# Reshaping a nanobody against a Radical SAM-linked protein

The target is a Radical SAM-linked protein from Eubacteriales: MNSKHRLLFCKEGTAKYISHLDLMRTMQRAFLRAELPIRHTEGFNPHAFVSVALPLPVGHASRCELMDFELLDESLLEDVPSRMNPVLPEGLRVLEAYVSQRPFKELAYLRSRLELFYDRGGAEEAGRALRELFSRETLPVTKTSKRKGEIQIDLIPLVRDLEVSADKTVLTVTAIHLAQNPTVNPELLVSALSENVPDFVPDFASYLRLEPLDEALSLFR

The starting nanobody, numbered sequentially rather than by an antibody scheme: QVQLQESGGGLVQPGGSLRLSCAASGRTISDYYMSWFRQAPGKEREFVAVAERGTGRGFYADSVQGRFTVSRDDAKNTVYLQMNSLKPEDTAVYYCAIEDFTDDGLSRYYWGQGTQVTVSA

This is the structural model for those sequences.
Amino acid sequence: MNSKHRLLFCKEGTAKYISHLDLMRTMQRAFLRAELPIRHTEGFNPHAFVSVALPLPVGHASRCELMDFELLDESLLEDVPSRMNPVLPEGLRVLEAYVSQRPFKELAYLRSRLELFYDRGGAEEAGRALRELFSRETLPVTKTSKRKGEIQIDLIPLVRDLEVSADKTVLTVTAIHLAQNPTVNPELLVSALSENVPDFVPDFASYLRLEPLDEALSLFR
Amino acid sequence: QVQLQESGGGLVQPGGSLRLSCAASGRTISDYYMSWFRQAPGKEREFVAVAERGTGRGFYADSVQGRFTVSRDDAKNTVYLQMNSLKPEDTAVYYCAIEDFTDDGLSRYYWGQGTQVTVSA
Repeated sequence: MNSKHRLLFCKEGTAKYISHLDLMRTMQRAFLRAELPIRHTEGFNPHAFVSVALPLPVGHASRCELMDFELLDESLLEDVPSRMNPVLPEGLRVLEAYVSQRPFKELAYLRSRLELFYDRGGAEEAGRALRELFSRETLPVTKTSKRKGEIQIDLIPLVRDLEVSADKTVLTVTAIHLAQNPTVNPELLVSALSENVPDFVPDFASYLRLEPLDEALSLFR
Repeated sequence: QVQLQESGGGLVQPGGSLRLSCAASGRTISDYYMSWFRQAPGKEREFVAVAERGTGRGFYADSVQGRFTVSRDDAKNTVYLQMNSLKPEDTAVYYCAIEDFTDDGLSRYYWGQGTQVTVSA
């Protein structure tokens, strides 16, 4: 986390299904193919040194992914998007590259949007049920932890600014949720429905990470 | 306007194989991501596999990695899912989907009717 430069990029389409490891490899290769000289790791098998702020769950989209790197030629910084984008796979697009000012530990929250699909209708009712759940003093949900098995996590202190809107078949949810310590996966909002009001489990859900935020809920860049 | 028609589902014993096909009409699939999803009763539709356009590289859910292979034949406007070493937990309705982008970055999904796969002794 001592790199000097930062990318803002989106991850959409089938790129949503690229694993974190494959994303790292893809971005490292893109710097090479774009002829951007960046710092490499030391040792026997050096590779481009890059660091992602927060892993994105597989299948989730994002407009706001952040990756740190160190460009060895500062005069190329403004050219990073135009050089990388032609060599990136579809669904990965660099929006900006700039001098890093703030460490990733200051990233405290994420704003996310969910779309929950109800093929047979009932999205308005599901929205009311979800809002009722978040009106409670506590809302424990089960989270599977590889290290600890199933644990309970209370969502009430971890999620704020829940907004819902619906038509017959689509419930749109936006929320701000804790990014680190603990990391709140927005899929836990669907878990809350399944554990408390299973009649309102959606047929399909899609997830979009919209903004990284600091402790003051201002845009983190 | 786009129409997707899945086929190849059926009843199979554990350890068996099936090959699903999804024929598209109304659009040429070469420009789009082609995905497979599945839905068991009372559960959310879950991602299974996606075939990258251009390269044809497959990406898979962890639960099917190493057992399923997605492929596409753009000349026939068709995508396939080869399912090997089938388990009872693979029982579901399997859906083919086209994923398109909106201007605001959300995915737009176009779904087929689905084909039932049942794995039982």

Every structure and outcome here is a computer prediction, with nothing measured at the bench.

## The CDR3 and CDR1 loops

Problem: The binder's Asp104 forms a salt bridge with the target's Arg113. What happens when D104N removes its charge?

Solution: Predicted binding hardly changes, so the start remains the working design. Asn104 makes a backbone hydrogen bond with Arg113, and the salt bridge seems dispensable.

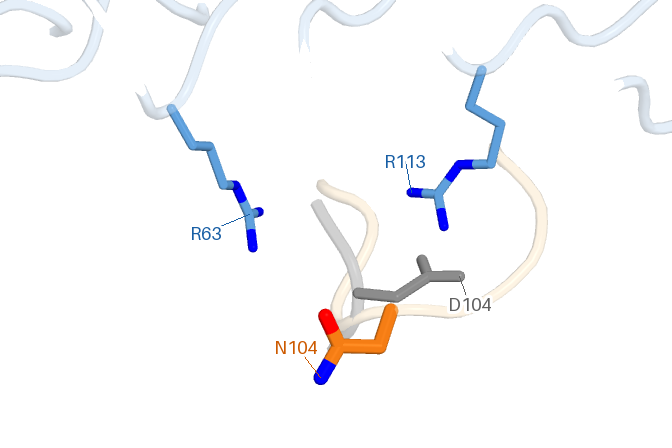
D104N near target Arg63 and Arg113 (blue), with the old side chain (gray) overlaid on the pose of the new (orange). The close-ups each come from a single predicted structure, whose polar contacts are dashed; the description keeps to bonds found in a majority of the models.

Problem: The binder's Ser107 hydrogen-bonds to the target's Lys16. How does S107D, a negative charge beside that lysine, fare?

Solution: The predicted effect is negative, and serine stays. The variant cannot be placed reliably, so contacts offer no explanation.

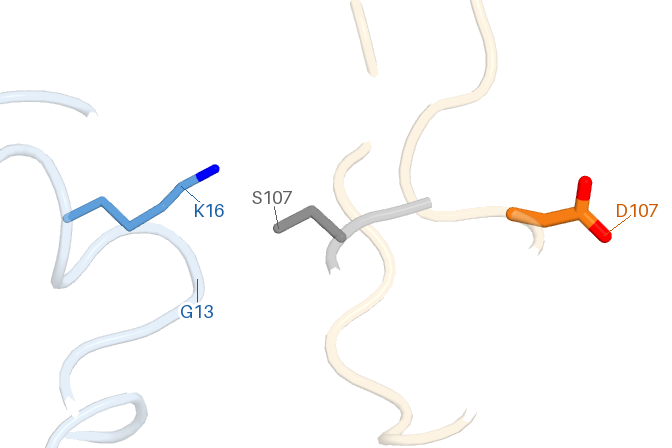
S107D overlaid on the earlier pose, with target Gly13 and Lys16.

Problem: Tyr33 in CDR1 rests against the target's Gly13, Thr14 and Glu90. Does removing its hydroxyl with Y33F matter?

Solution: The predicted effect is neutral, and the swap is dropped. Phe33 still meets Thr14 and Glu90, suggesting the hydroxyl adds little.

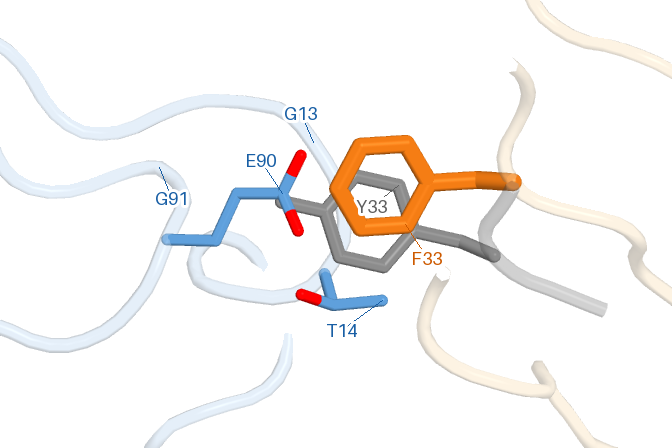
Y33F with target Gly13, Thr14, Glu90 and Gly91.

Problem: Tyr109 in CDR3 hydrogen-bonds to the target's Lys16 and Tyr17 and leans on Phe204. What does Y109L do?

Solution: The variant is predicted to bind more weakly and is discarded. Its pose is uncertain, but leucine lacks the ring and hydroxyl that probably support those contacts.

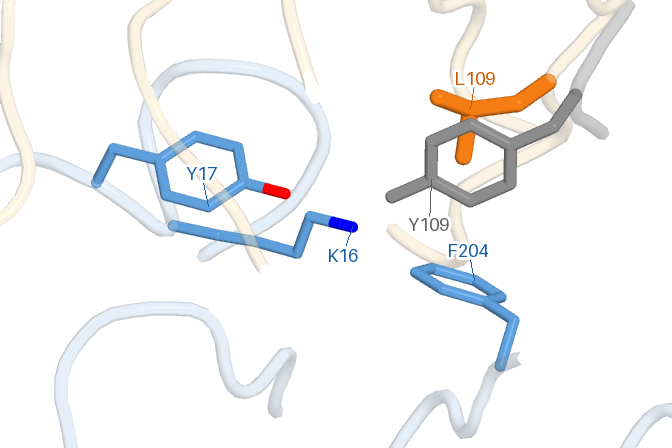
Y109L overlaid on the earlier pose, with target Lys16, Tyr17 and Phe204.

Problem: In CDR3, Phe101 touches target Glu12 and Gly13, Asp104 pairs with target Arg113, and Leu106 lies on target Arg113, Glu115 and Leu208. What comes of F101Y/D104N/L106F?

Solution: This variant is predicted to bind far more tightly and becomes the working design. Tyr101 adds a hydrogen bond to Glu12, Asn104 only grazes the target, and Phe106 also reaches target Ser206. The binder's Tyr33 gains a hydrogen bond to target Thr14. Extra bonding and broader packing may both help, but this round cannot divide the credit.

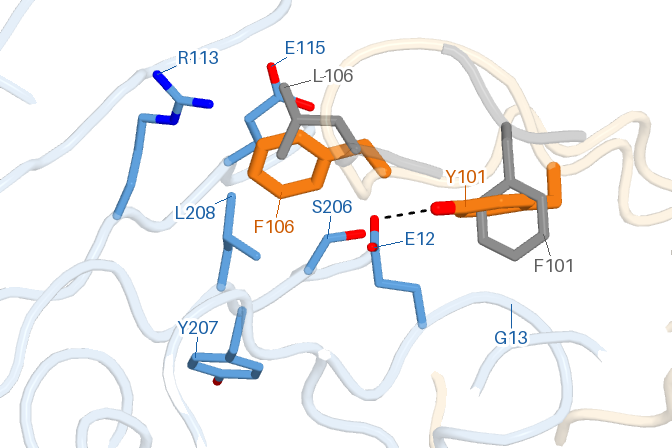
F101Y/L106F with target residues including Glu12, Arg113, Glu115 and Ser206.

Problem: Asp100 in CDR3 has no lasting contact with the target. Does lengthening it with D100E make a difference?

Solution: The predicted effect is positive, and the swap is kept. Glu100 makes no stable contact either, while the bond from Tyr33 to target Thr14 and the contact from Tyr101 to target Gly13 disappear. The contacts do not explain the gain.

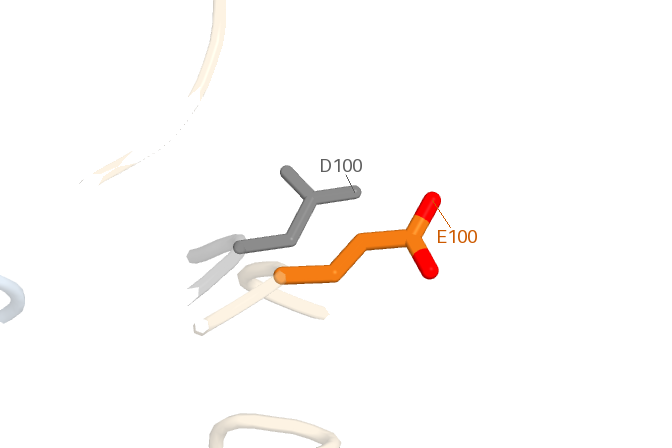
D100E, with no target residue close enough to draw.

## The target's strands and the Thr14 patch

Problem: The binder's Phe106 now spans the target's strand residues Arg113, Leu114, Glu115, Ser206, Tyr207 and Leu208. What if F106Y adds a hydroxyl?

Solution: The predicted effect is strongly negative, so phenylalanine stays. Tyr106 keeps Arg113 and Glu115 and meets target Thr172, but leaves the rest. CDR3 gains backbone hydrogen bonds to Arg113 and Glu115 while losing bonds to target Glu12 and Arg63. Accommodating the polar tip may shift the loop.

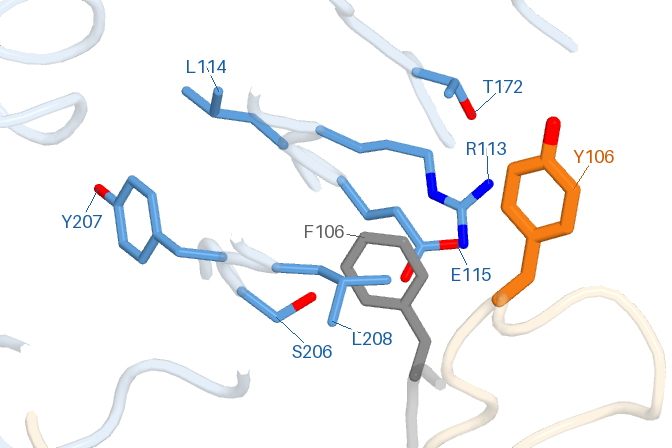
F106Y with the target's strands and Thr172.

Problem: The binder's Tyr33 touches target Gly13, Thr14 and Glu90, now hydrogen-bonding to the last. How does Y33L fare?

Solution: Predicted binding is about the same, and the working design stands. Leu33 contacts target Thr14 and Tyr17, and the binder's Tyr101 regains Gly13. An aromatic ring appears optional at position 33.

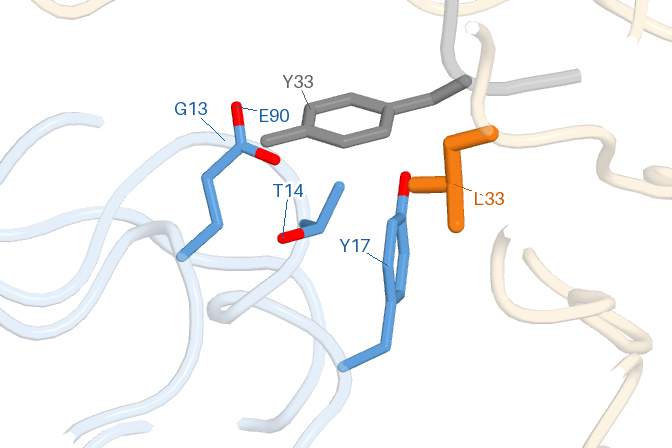
Y33L with target Gly13, Thr14, Tyr17 and Glu90.

Problem: The binder's Phe106 covers the target's strands around Arg113 and Leu208. What does a larger ring, F106W, bring?

Solution: The variant is predicted to bind far more weakly and is set aside. Trp106 keeps most contacts but loses target Leu114. The binder's Asp103 loses its backbone hydrogen bond with target Arg63, though Tyr101 recovers target Gly13. The extra bulk may unseat the loop, but these modest changes only partly explain the drop.

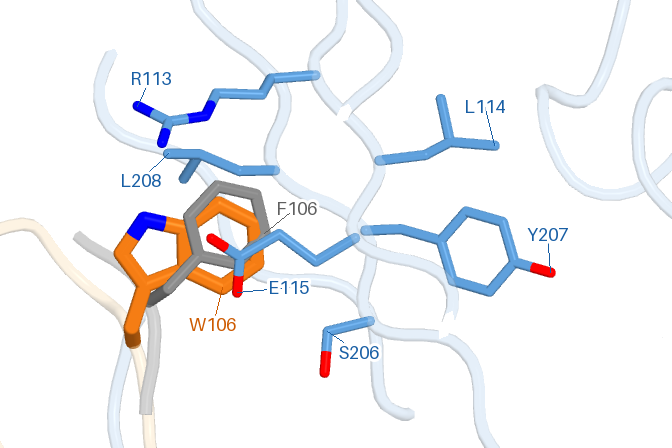
F106W with target strand residues including Leu114 and Leu208.

## CDR2 and the neighbouring loops

Problem: Gly58 in CDR2 makes no consistent target contact. What follows from G58A?

Solution: Tighter binding is predicted, and Ala58 joins the working design. It forms no lasting contact either. Alanine may restrict a flexible backbone, though the contacts cannot show this.

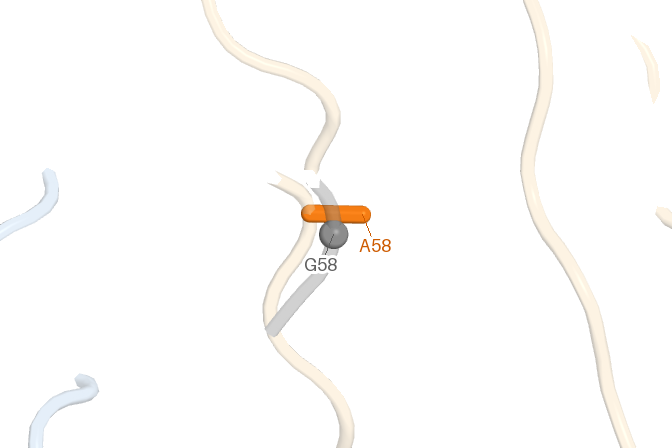
G58A, with no target residue within drawing range.

Problem: The binder's Ser107 still hydrogen-bonds to target Lys16. What happens when S107G removes the side chain?

Solution: The predicted effect is negative, and serine is retained. Gly107 has no stable hold on the target, so the lost bond, perhaps with added flexibility, is the likely cost. Since aspartate also fell short, a small, neutral hydroxyl seems to suit this spot.

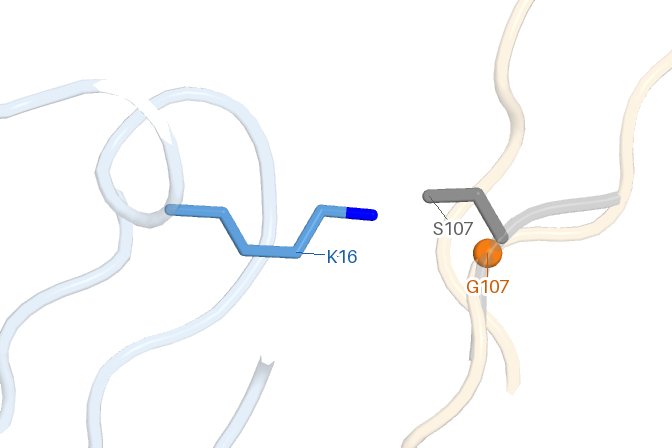
S107G beside target Lys16.

Problem: The binder's Tyr33 now sits against target Gly13 and Thr14. How does a positive charge, Y33K, do here?

Solution: The variant is predicted to bind more weakly and is dropped, even though Lys33 touches Thr14 and hydrogen-bonds to it. One bond may not repay the cost of partly shielding a charge from water.

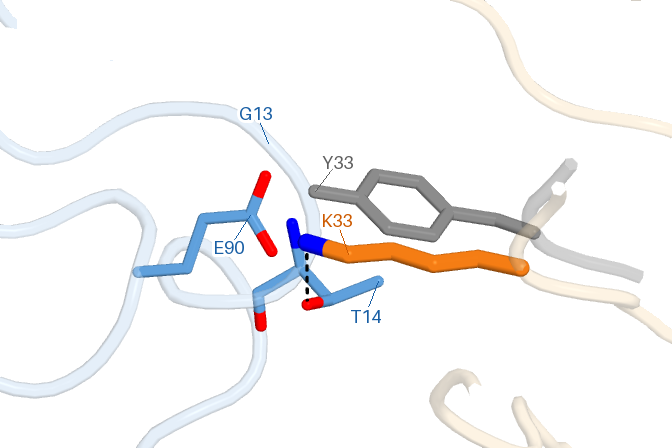
Y33K with target Gly13, Thr14 and Glu90.

Problem: The binder's Phe106 contacts target Arg113, Glu115, Ser206, Tyr207 and Leu208. What if F106L restores the original leucine?

Solution: Predicted binding weakens, so Phe106 remains. Leu106 reaches only Glu115 and Leu208. This isolates part of the earlier triple swap and suggests that the broad, flat ring contributed to that gain.

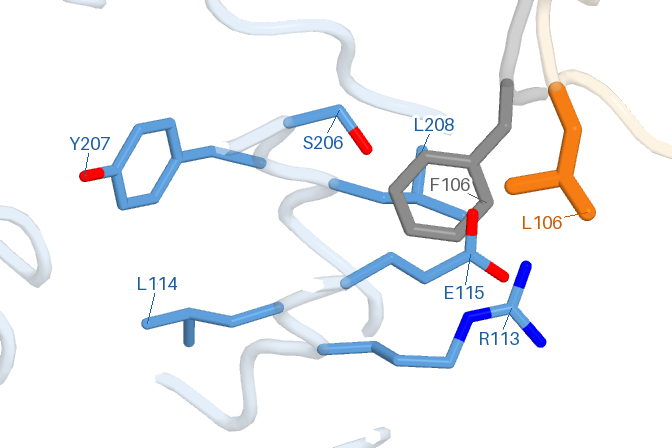
F106L with target strand residues including Glu115 and Leu208.

Problem: Where the binder's Tyr33 meets target Gly13 and Thr14, what does Y33P do?

Solution: The predicted effect is positive, and Pro33 is carried forward. It touches only Thr14, so extra contact is not the explanation. With phenylalanine and leucine making little difference and lysine unfavorable, the position may prefer an uncharged residue, with proline also steadying CDR1.

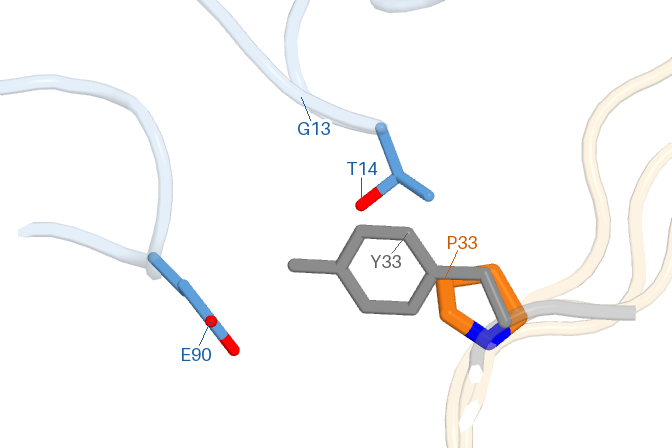
Y33P with target Gly13, Thr14 and Glu90.

Problem: The binder's Tyr109 still bonds to target Lys16 and Tyr17 and lies against Phe204. How does Y109E, an acid near that lysine, turn out?

Solution: Far weaker binding is predicted, and tyrosine stays. No dependable pose emerges. As with leucine, losing the ring and hydroxyl probably hurts, and a charge may sit poorly against Phe204.

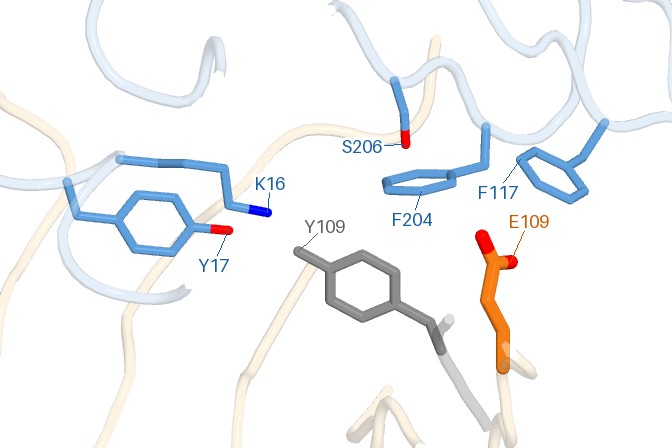
Y109E overlaid on the earlier pose, with target residues including Lys16, Tyr17 and Phe204.

Problem: Glu52 in CDR2 touches and hydrogen-bonds to target Thr14. In CDR3, Asp103 has a backbone hydrogen bond with target Arg63, and Phe106 covers the strands. What results from E52M/D103Y/F106I?

Solution: The predicted effect is strongly negative, and none of the swaps is kept. Met52 touches Thr14 without the bond, Tyr103 has no lasting contact, and Ile106 merely brushes target Glu115. The binder's Phe59 gains contact with target Asp22. Any of the losses could contribute, so no single swap takes the blame.

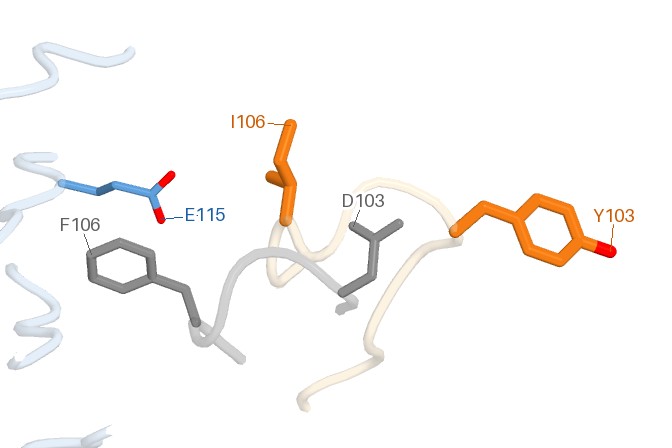
D103Y/F106I with target Glu115, the old binder overlaid on the new pose.

## The whole interface

The best design carries Y33P/G58A/D100E/F101Y/D104N/L106F and is predicted to bind far more tightly than the start, with a confidently modelled interface.

Its sequence: QVQLQESGGGLVQPGGSLRLSCAASGRTISDYPMSWFRQAPGKEREFVAVAERGTGRAFYADSVQGRFTVSRDDAKNTVYLQMNSLKPEDTAVYYCAIEEYTDNGFSRYYWGQGTQVTVSA

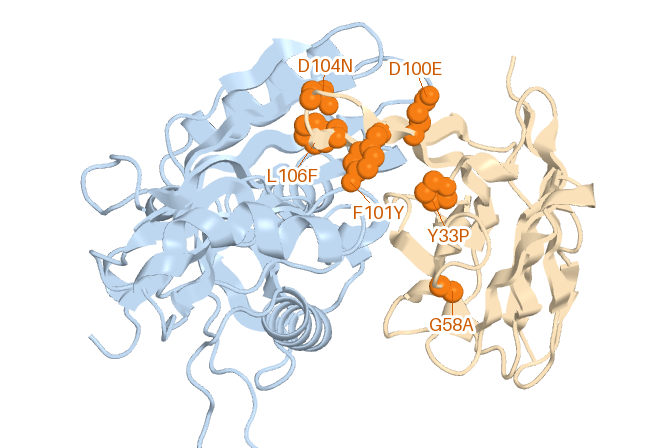
The final complex, with the target pale blue, the binder pale orange and changed side chains as orange spheres.

The predictions favor a binder anchored by CDR3. Phe106 spreads across the target's strands, and Tyr109 joins hydrogen bonds to target Lys16 and Tyr17 with packing against Phe204. The binder's Ser107 and Glu99 also engage Lys16. Framework residues, never varied here, add support: Phe37 and Trp111 meet target Phe204, Phe47 meets target Tyr17, and Arg45 pairs with target Asp119.

Around this core, the predictions favor Pro33, Ala58 and Glu100 in the binder, possibly for their influence on loop shape. Its Tyr101 and Asn104 are compatible, though neither shows a benefit on its own. The choices to avoid are lysine at 33, leucine, tyrosine or tryptophan at 106, glycine or aspartate at 107, and leucine or glutamate at 109. A nearby lysine on the target is not reason enough to trade a neutral hydrogen-bonding side chain for an acid.